# An antibody Fv against a Desulfosporinus HPt domain

A histidine set in a helix is the signature of this site on an HPt domain-containing protein from Desulfosporosinus. Binding effects and structures alike come from computation, and none has been measured.

Target sequence: MNFTCRYDLKGFSNELGLPLKDMADLFSELIKEIKGELLEARNVLETRNLESLKQINHNIKGISANYRILDLYEQSCQISNALKISCDNQTLQSLFDNLFLTFESAVQEIIAFFAHEGIDISQ

Starting Fv: VH: EVQLVQSGAEVKKPGESLKISCKGSGYDFTLDLIGWVRQMPGKGLEWMGIILVRLSITRYSPSFQGQVTISADKSITTAYLQWSSLKASDTAMYYCARHNTTTADQGLALWGQGTLVTVSS VL: DIVMTQTPLSSPVTLGQPASISCRSSQSLSIYEGFDFLSWLQQRPGQPPRLLIYEASNRASGVPDRFSGSGAGTDFTLKISRVEAEDVGVYYCMQNMILRSTFGGGTKVEIK

The two are predicted to dock like this:
Amino acid sequence: MNFTCRYDLKGFSNELGLPLKDMADLFSELIKEIKGELLEARNVLETRNLESLKQINHNIKGISANYRILDLYEQSCQISNALKISCDNQTLQSLFDNLFLTFESAVQEIIAFFAHEGIDISQ
Amino acid sequence: EVQLVQSGAEVKKPGESLKISCKGSGYDFTLDLIGWVRQMPGKGLEWMGIILVRLSITRYSPSFQGQVTISADKSITTAYLQWSSLKASDTAMYYCARHNTTTADQGLALWGQGTLVTVSS
Amino acid sequence: DIVMTQTPLSSPVTLGQPASISCRSSQSLSIYEGFDFLSWLQQRPGQPPRLLIYEASNRASGVPDRFSGSGAGTDFTLKISRVEAEDVGVYYCMQNMILRSTFGGGTKVEIK
Repeated sequence: MNFTCRYDLKGFSNELGLPLKDMADLFSELIKEIKGELLEARNVLETRNLESLKQINHNIKGISANYRILDLYEQSCQISNALKISCDNQTLQSLFDNLFLTFESAVQEIIAFFAHEGIDISQ
Repeated sequence: EVQLVQSGAEVKKPGESLKISCKGSGYDFTLDLIGWVRQMPGKGLEWMGIILVRLSITRYSPSFQGQVTISADKSITTAYLQWSSLKASDTAMYYCARHNTTTADQGLALWGQGTLVTVSS
Repeated sequence: DIVMTQTPLSSPVTLGQPASISCRSSQSLSIYEGFDFLSWLQQRPGQPPRLLIYEASNRASGVPDRFSGSGAGTDFTLKISRVEAEDVGVYYCMQNMILRSTFGGGTKVEIK
């Protein structure tokens, strides 16, 4: 069975005109950025700073759209809607927990894709 | 304060080399891109190319591939645009702009003041 | 490359009246519902360009609320609800899919 990844990273590489090695370096830095945002969201949820949560989610939404991580983008849109209606903190916590789980799954898929192409992602 | 400061105006003759600079300040550890944009006298904006300074990854518009060199020095957060041999048709205003793909502001949110390059015999 | 077509090329407007600028892209700028890779720039005479609108409809920091953006997919509009003297200049739409920006031809807004 051929290797599969739910993200079309090879197609995105062609769209950008970047070799896969440069794409790997870019995605390594991207993973660090999103992880930092998600860890900050955890702290901000404890202090209930909704403006900071809106900003963190907006950043993840922007990154996900720009770098074609569709499931992260979709979940960040759900969080945007929840923040618009000022839903309770338990609902927000659950949504951000799901976002974090999706991120970890995405990271594993991205690492596996590059490994399949003979590229080790630097961490 | 985040800003982009470009090197000063240049008056050159055809065939001369030139390297102009765009220095950023007030940002760190982001996947920021510095793009170079040409505006010929009385004309619109043209994208020339872009560099991700942190990783030194460059991409050029097809019209400018092989015509200019875009480079960076990440230690001083500076991007460069360079010609090995200027032509009179290179007379234009050159802008650098920051495309921040890791924040709320999409697109070219921050622009340098411009560098006027005049190439005449 | 994605071709960006702006209309009109020139928009003379009476002070205090609205202005409307259209931008059409050769292919959809929407990757997901509600997210369009479309920005609007303002270039005042003798000045560098300045970001007005990102993601088709979001005003950049410090941009007055008389500027609004709308549209999705391939058709986008910038509106100035009440043109002021400081709004004179050239307005550009721009697609900004990462690493591959292209600009519209520009629309000159001037007071008549």

H: and L: mark the binder's heavy and light chains, each numbered sequentially; unprefixed residues, such as that histidine, H58, are the target's. Each variant is compared with the parent sequence, the best design so far.

## 1. H:L31V + H:R54G + H:T103Q

Initially H:L31 rests on E29 and L30, H:R54 forms a salt bridge with E29, and H:T103 grazes N59. Against the target, this variant is predicted to perform worse than the parent sequence, and it is dropped. Valine keeps the leucine's contacts and glutamine only brushes the surface. Glycine gives up the salt bridge, a plausible cost, though the mutations are not separated.

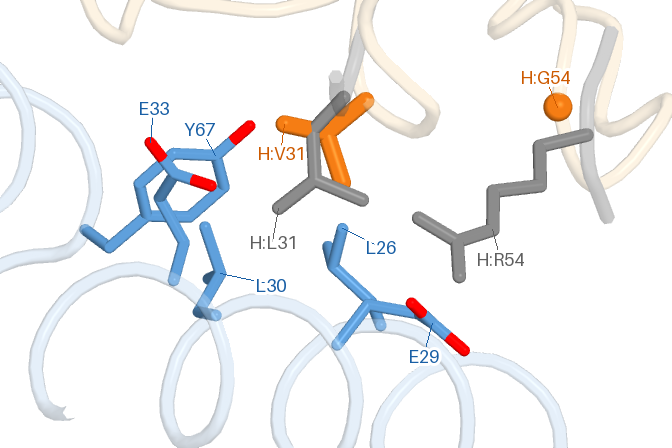
H:L31V and H:R54G near E29 and L30, with old side chains gray, new ones orange and target residues blue. These views use one predicted model apiece and draw its polar contacts as dashes; a bond that most other predictions lack is treated as absent in the text.

## 2. H:T102L + H:A104P + H:D105S + L:Y32F

In CDR-H3, H:T102 touches I63, H:A104 skims H58 and H:D105 has no steady partner; L:Y32 lies on A65, L70 and Y73. Together the mutations make predicted binding stronger, and all are carried forward.

The pose shifts. H:L102 reaches E29, L30, E33, I63 and Y67, H:P104 sits against N66, and H:S105 hydrogen-bonds to N66. L:F32 adds R68 and I69. Leucine spanning neighbouring helices and serine pairing with asparagine could both help, but neither can be credited alone.

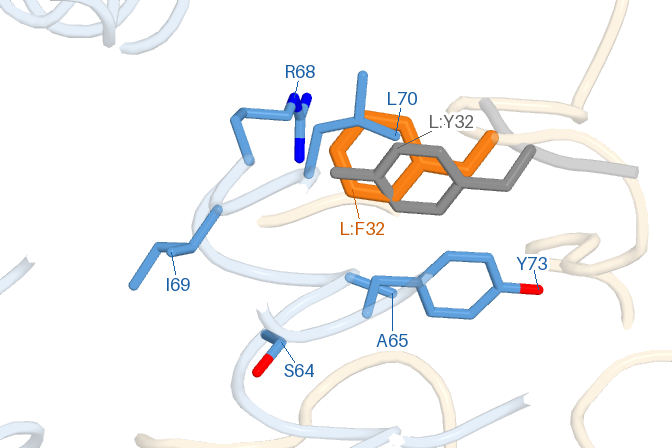
L:Y32F beside A65, R68, I69, L70 and Y73.

## 3. H:L55Y + L:F35I + L:Y54N + L:E55T

H:L55 contacts D22, and L:F35 covers G62, A65 and Y73. Framework residue L:Y54 hydrogen-bonds to H58, which L:E55 hardly reaches. With these mutations, modelled affinity falls sharply, so the parent sequence stays. H:Y55 bonds to E29, and L:N54 and L:T55 to H58, but L:I35 holds only Y73 and the H:R54 salt bridge to D25 goes. The new hydrogen bonds apparently cannot repay those losses.

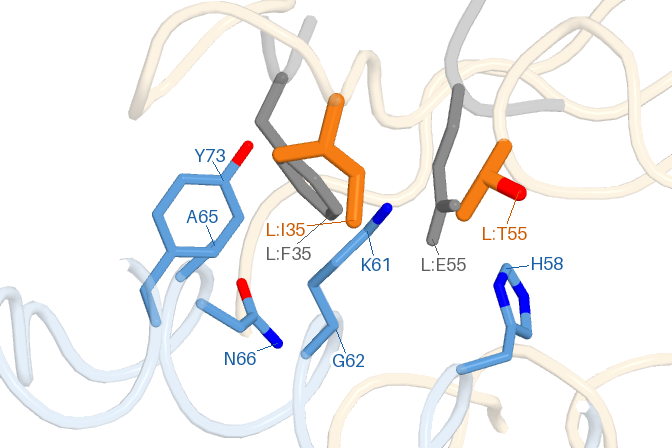
L:F35I and L:E55T with H58, G62, A65 and Y73.

## 4. H:R54K + H:T103Q + L:G34W + L:F37Y

H:R54 pairs with D25 and E29, H:T103 lies on G62 and I63, L:G34 grazes Y73, and L:F37 meets N66. This form is expected to bind less well than the parent sequence and is set aside. Tryptophan gains packing on L70 and Y73, and tyrosine hydrogen-bonds to N66, yet lysine loses D25 and glutamine loses I63. Arginine's broad charged group may span the two acids better than lysine's amine.

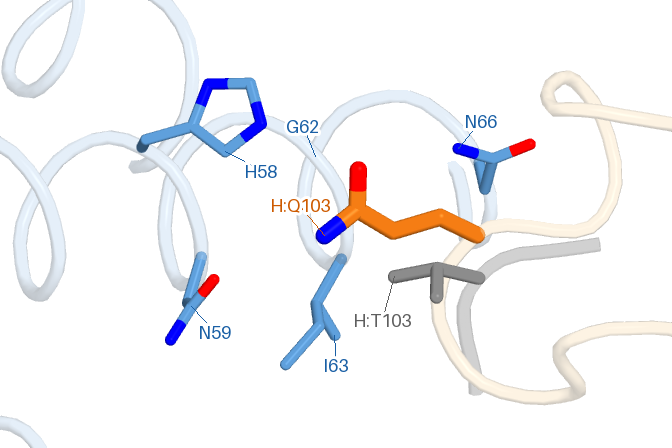
H:T103Q next to G62, I63 and N66.

## 5. H:Q106R

H:Q106 makes only glancing contact with H58. H:Q106R makes computed binding stronger and joins the parent sequence. Arginine lies against H58 and hydrogen-bonds to both its ring and its backbone. Its length and several donor groups probably turn a near miss into a steady contact.

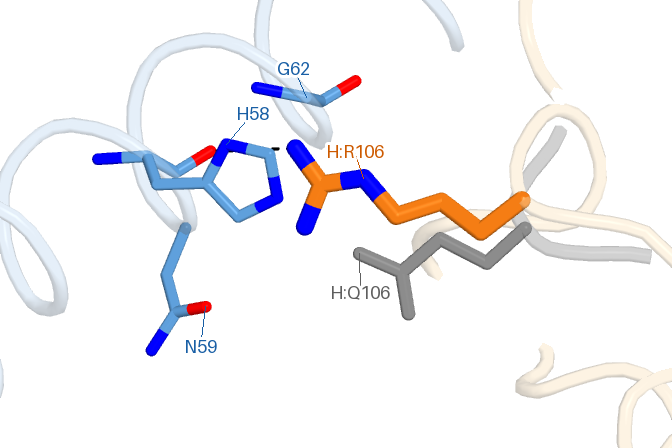
H:Q106R beside H58, N59 and G62.

## 6. L:F35V

L:F35, in CDR-L1, now rests on A65 and Y73. Where L:F35V is made, predicted affinity slips, so phenylalanine stays. Valine touches the same residues, while H:I57 loses L18 elsewhere. A small branched side chain likely covers this patch less fully than a ring, which also fits the isoleucine in variant 3.

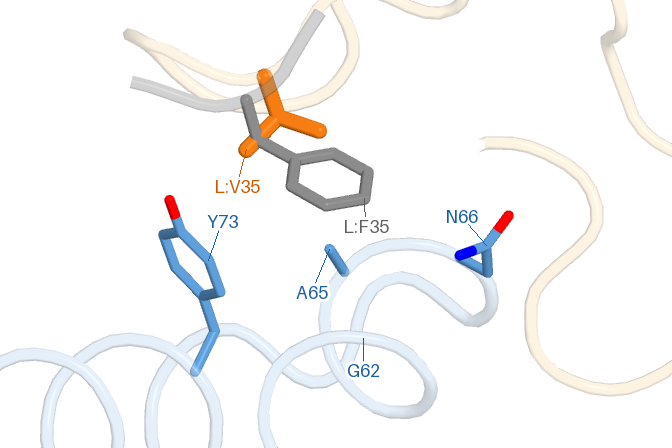
L:F35V facing A65 and Y73.

## 7. L:F37Q

L:F37 leans on N66. In the prediction, the L:F37Q form performs on a par with the parent sequence, which is retained. Glutamine scarcely reaches N66, suggesting that this ring's packing contributes little.

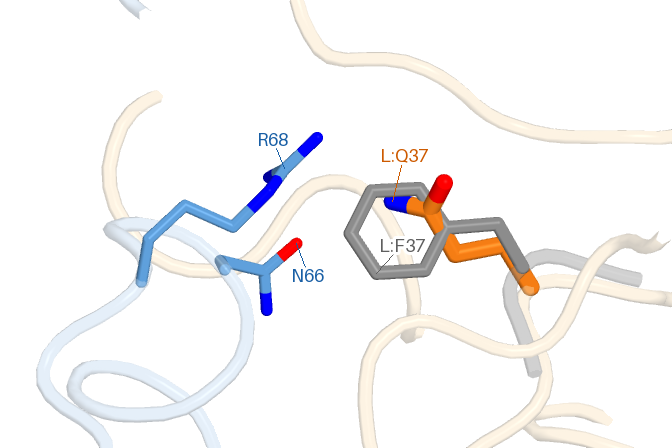
L:F37Q near N66 and R68.

## 8. H:T103S

H:T103 sits against G62 and I63. H:T103S makes modelled binding weaker and is not kept. Serine only skims them, H:L102 loses Y67, and H:R54 loses its bridge to D25. Threonine's methyl group probably seats the loop on the helix, where the target's glycine allows a close approach.

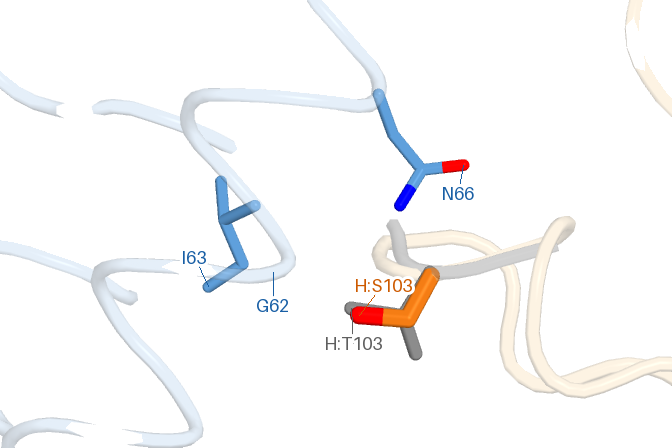
H:T103S with G62, I63 and N66.

## 9. H:I57K + H:L102W + H:T103H + H:S105W

H:I57 touches L18 and D22. H:L102 lies between the E29 and I63 helices, H:T103 covers G62 and I63, and H:S105 bonds to N66. With these mutations, predicted affinity drops steeply, and none is kept.

Lysine gains a salt bridge to D22, but H:W102 retains only E33 and I63, H:H103 trades G62 for N59, and H:W105 leaves N66 for H58 and G62. These rings may be too bulky for such a closely fitted loop.

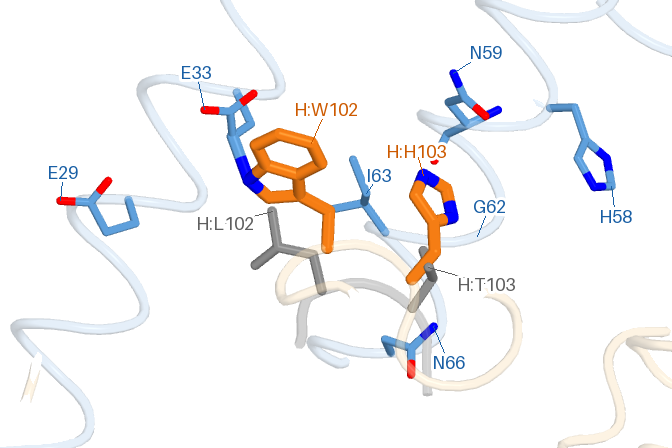
H:L102W and H:T103H among E33, N59, G62 and I63.

## 10. H:L108F + L:I31V + L:I98P

H:L108 has no lasting target contact, L:I31 touches R68, and L:I98 meets L16 and Y67. This form is predicted to outperform the parent sequence and replaces it. Phenylalanine stays off the target, valine keeps R68, and proline keeps only L16. Elsewhere H:R59 bonds to the L16 backbone, and H:R106 exchanges packing on H58 for a bond to N59. The benefit may be indirect, through loop shape.

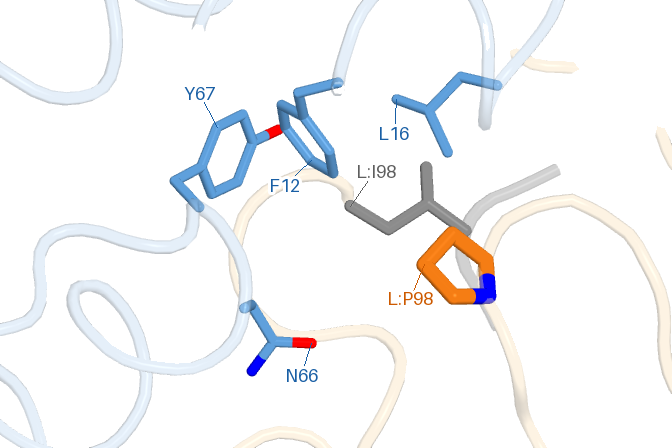
L:I98P near F12, L16 and Y67.

## 11. H:R106K

H:R106 hydrogen-bonds to N59 and to the ring and backbone of H58. H:R106K weakens computed binding, so arginine remains. Lysine holds only N59. Since the charge is unchanged, arginine's wider array of hydrogen-bond donors is the likely difference.

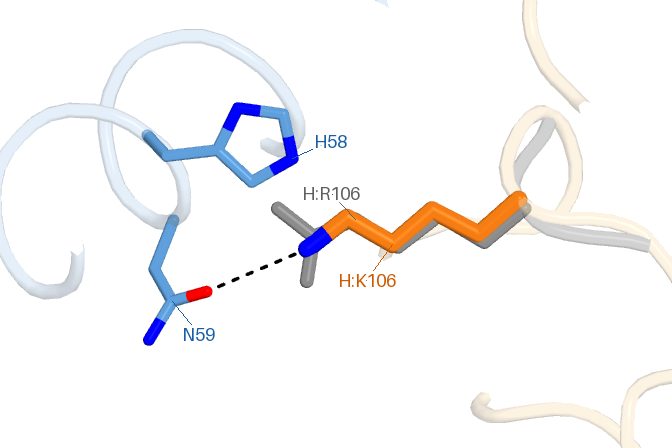
H:R106K beside H58 and N59.

## 12. H:I57V + H:H99Q + L:E33P + L:D36Y

H:I57 contacts L18 and D22, and L:E33 makes a backbone hydrogen bond to Y73; H:H99 and L:D36 have no steady target partners. With these mutations, expected affinity climbs, and all are carried forward. Valine keeps only L18, proline preserves the Y73 bond, and the other two remain unengaged. The contacts do not explain the gain.

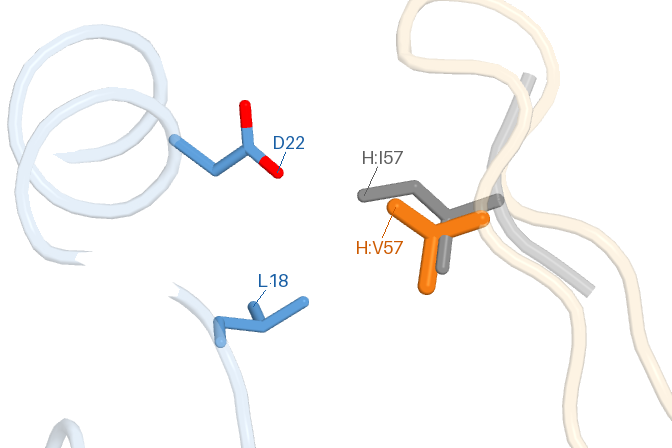
H:I57V with L18 and D22.

## 13. H:P104H + H:R106T + L:V31E + L:F32M

H:P104 rests on N66, H:R106 bonds to H58 and N59, L:V31 touches R68, and L:F32 fills the patch from A65 to Y73. This form is modelled to perform far worse than the parent sequence and is discarded. H:H104 leaves N66, threonine makes no steady contact, and methionine loses I69. L:E31 still touches R68 but brings its negative charge near E15. Lost hydrogen bonds and repulsion could both contribute.

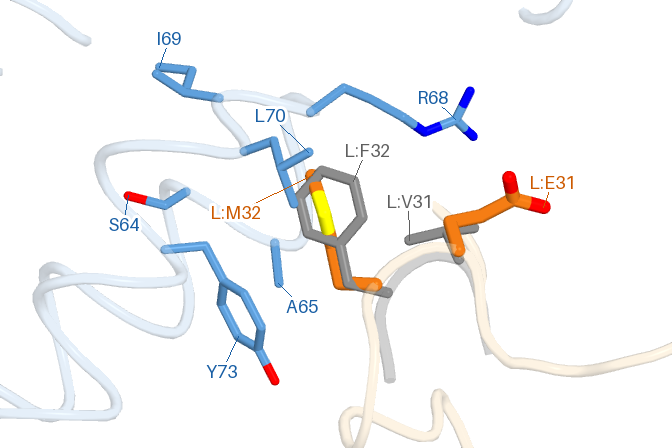
L:F32M and L:V31E around A65, R68, I69 and Y73.

## 14. H:L52D + H:L102G + L:E55R + L:P98E

H:L52 lies on L26, and H:L102 on E29, L30, E33 and Y67; L:E55 grazes H58 and L:P98 touches L16. The mutations make predicted binding far weaker, and the parent sequence stands. The variant cannot be placed reliably on the target, so its contacts are unknown. Removing a leucine side chain and setting acids against target leucines would plausibly undo the hydrophobic packing.

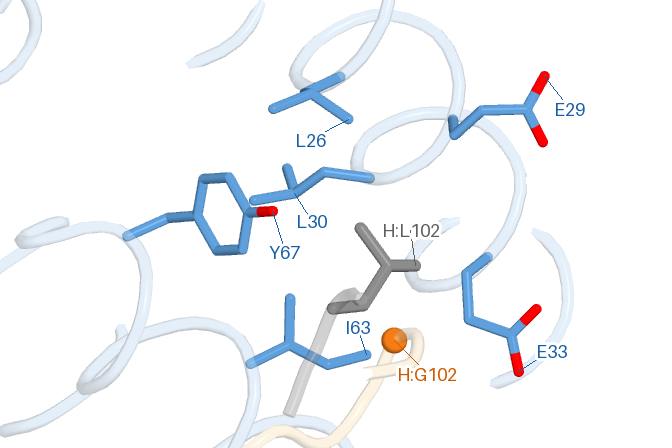
H:L102G near E29, L30, E33 and Y67, with the variant laid onto the parent sequence's pose.

## 15. H:T101S

H:T101 makes a backbone hydrogen bond to Y67. Where H:T101S is made, predicted affinity is about preserved, and the parent sequence is kept. Serine makes the same bond, which presumably needs no methyl group. H:R54 loses its E29 salt bridge without evident cost, a caution against blaming that bridge alone in variant 1.

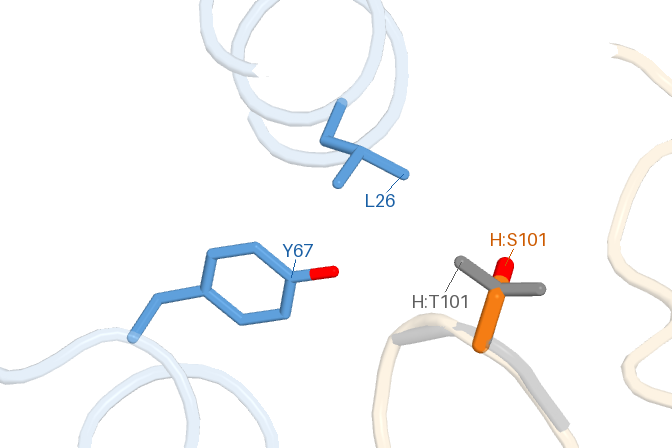
H:T101S near L26 and Y67.

## The resulting design

The best design is variant 12, which also carries the mutations of variants 2, 5 and 10. It is predicted to bind far better than the starting Fv, and its interface is modelled with confidence.

Final Fv: VH: EVQLVQSGAEVKKPGESLKISCKGSGYDFTLDLIGWVRQMPGKGLEWMGIILVRLSVTRYSPSFQGQVTISADKSITTAYLQWSSLKASDTAMYYCARQNTLTPSRGFALWGQGTLVTVSS VL: DIVMTQTPLSSPVTLGQPASISCRSSQSLSVFPGFYFLSWLQQRPGQPPRLLIYEASNRASGVPDRFSGSGAGTDFTLKISRVEAEDVGVYYCMQNMPLRSTFGGGTKVEIK

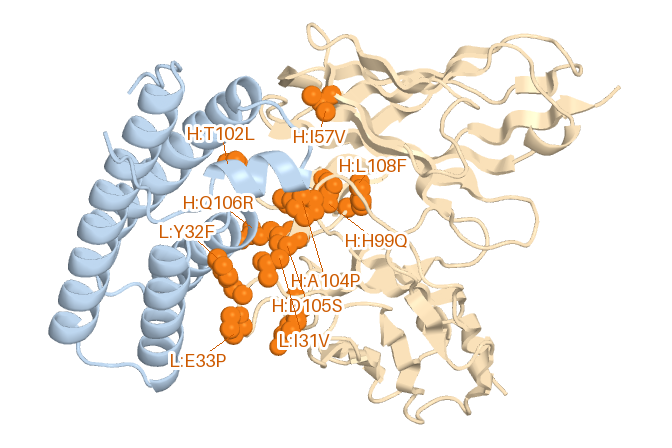
The final complex, with the target pale blue, the binder pale orange and side chains that differ from the start as orange spheres.

## What this target wants

The predictions most clearly favor arginine at H:106 to hydrogen-bond with H58 and N59, threonine at H:103 against G62 and I63, and phenylalanine at L:35 over A65 and Y73. Single mutations support each choice.

On evidence from grouped mutations, they also favor leucine at H:102 between the helices, proline and serine at H:104 and H:105 beside N66, and phenylalanine at L:32. Arginine at H:54 suits D25 and E29, while nonpolar side chains at H:52, H:57, L:98 and L:99 cover the target's L16, L18 and L26. L:37 tolerates glutamine, and H:101 tolerates serine.

The predictions argue against lysine at H:106 and smaller side chains at H:103 or L:35. Less certainly, they disfavor bulky rings from H:102 to H:105, and acids facing E15 or the target's leucines.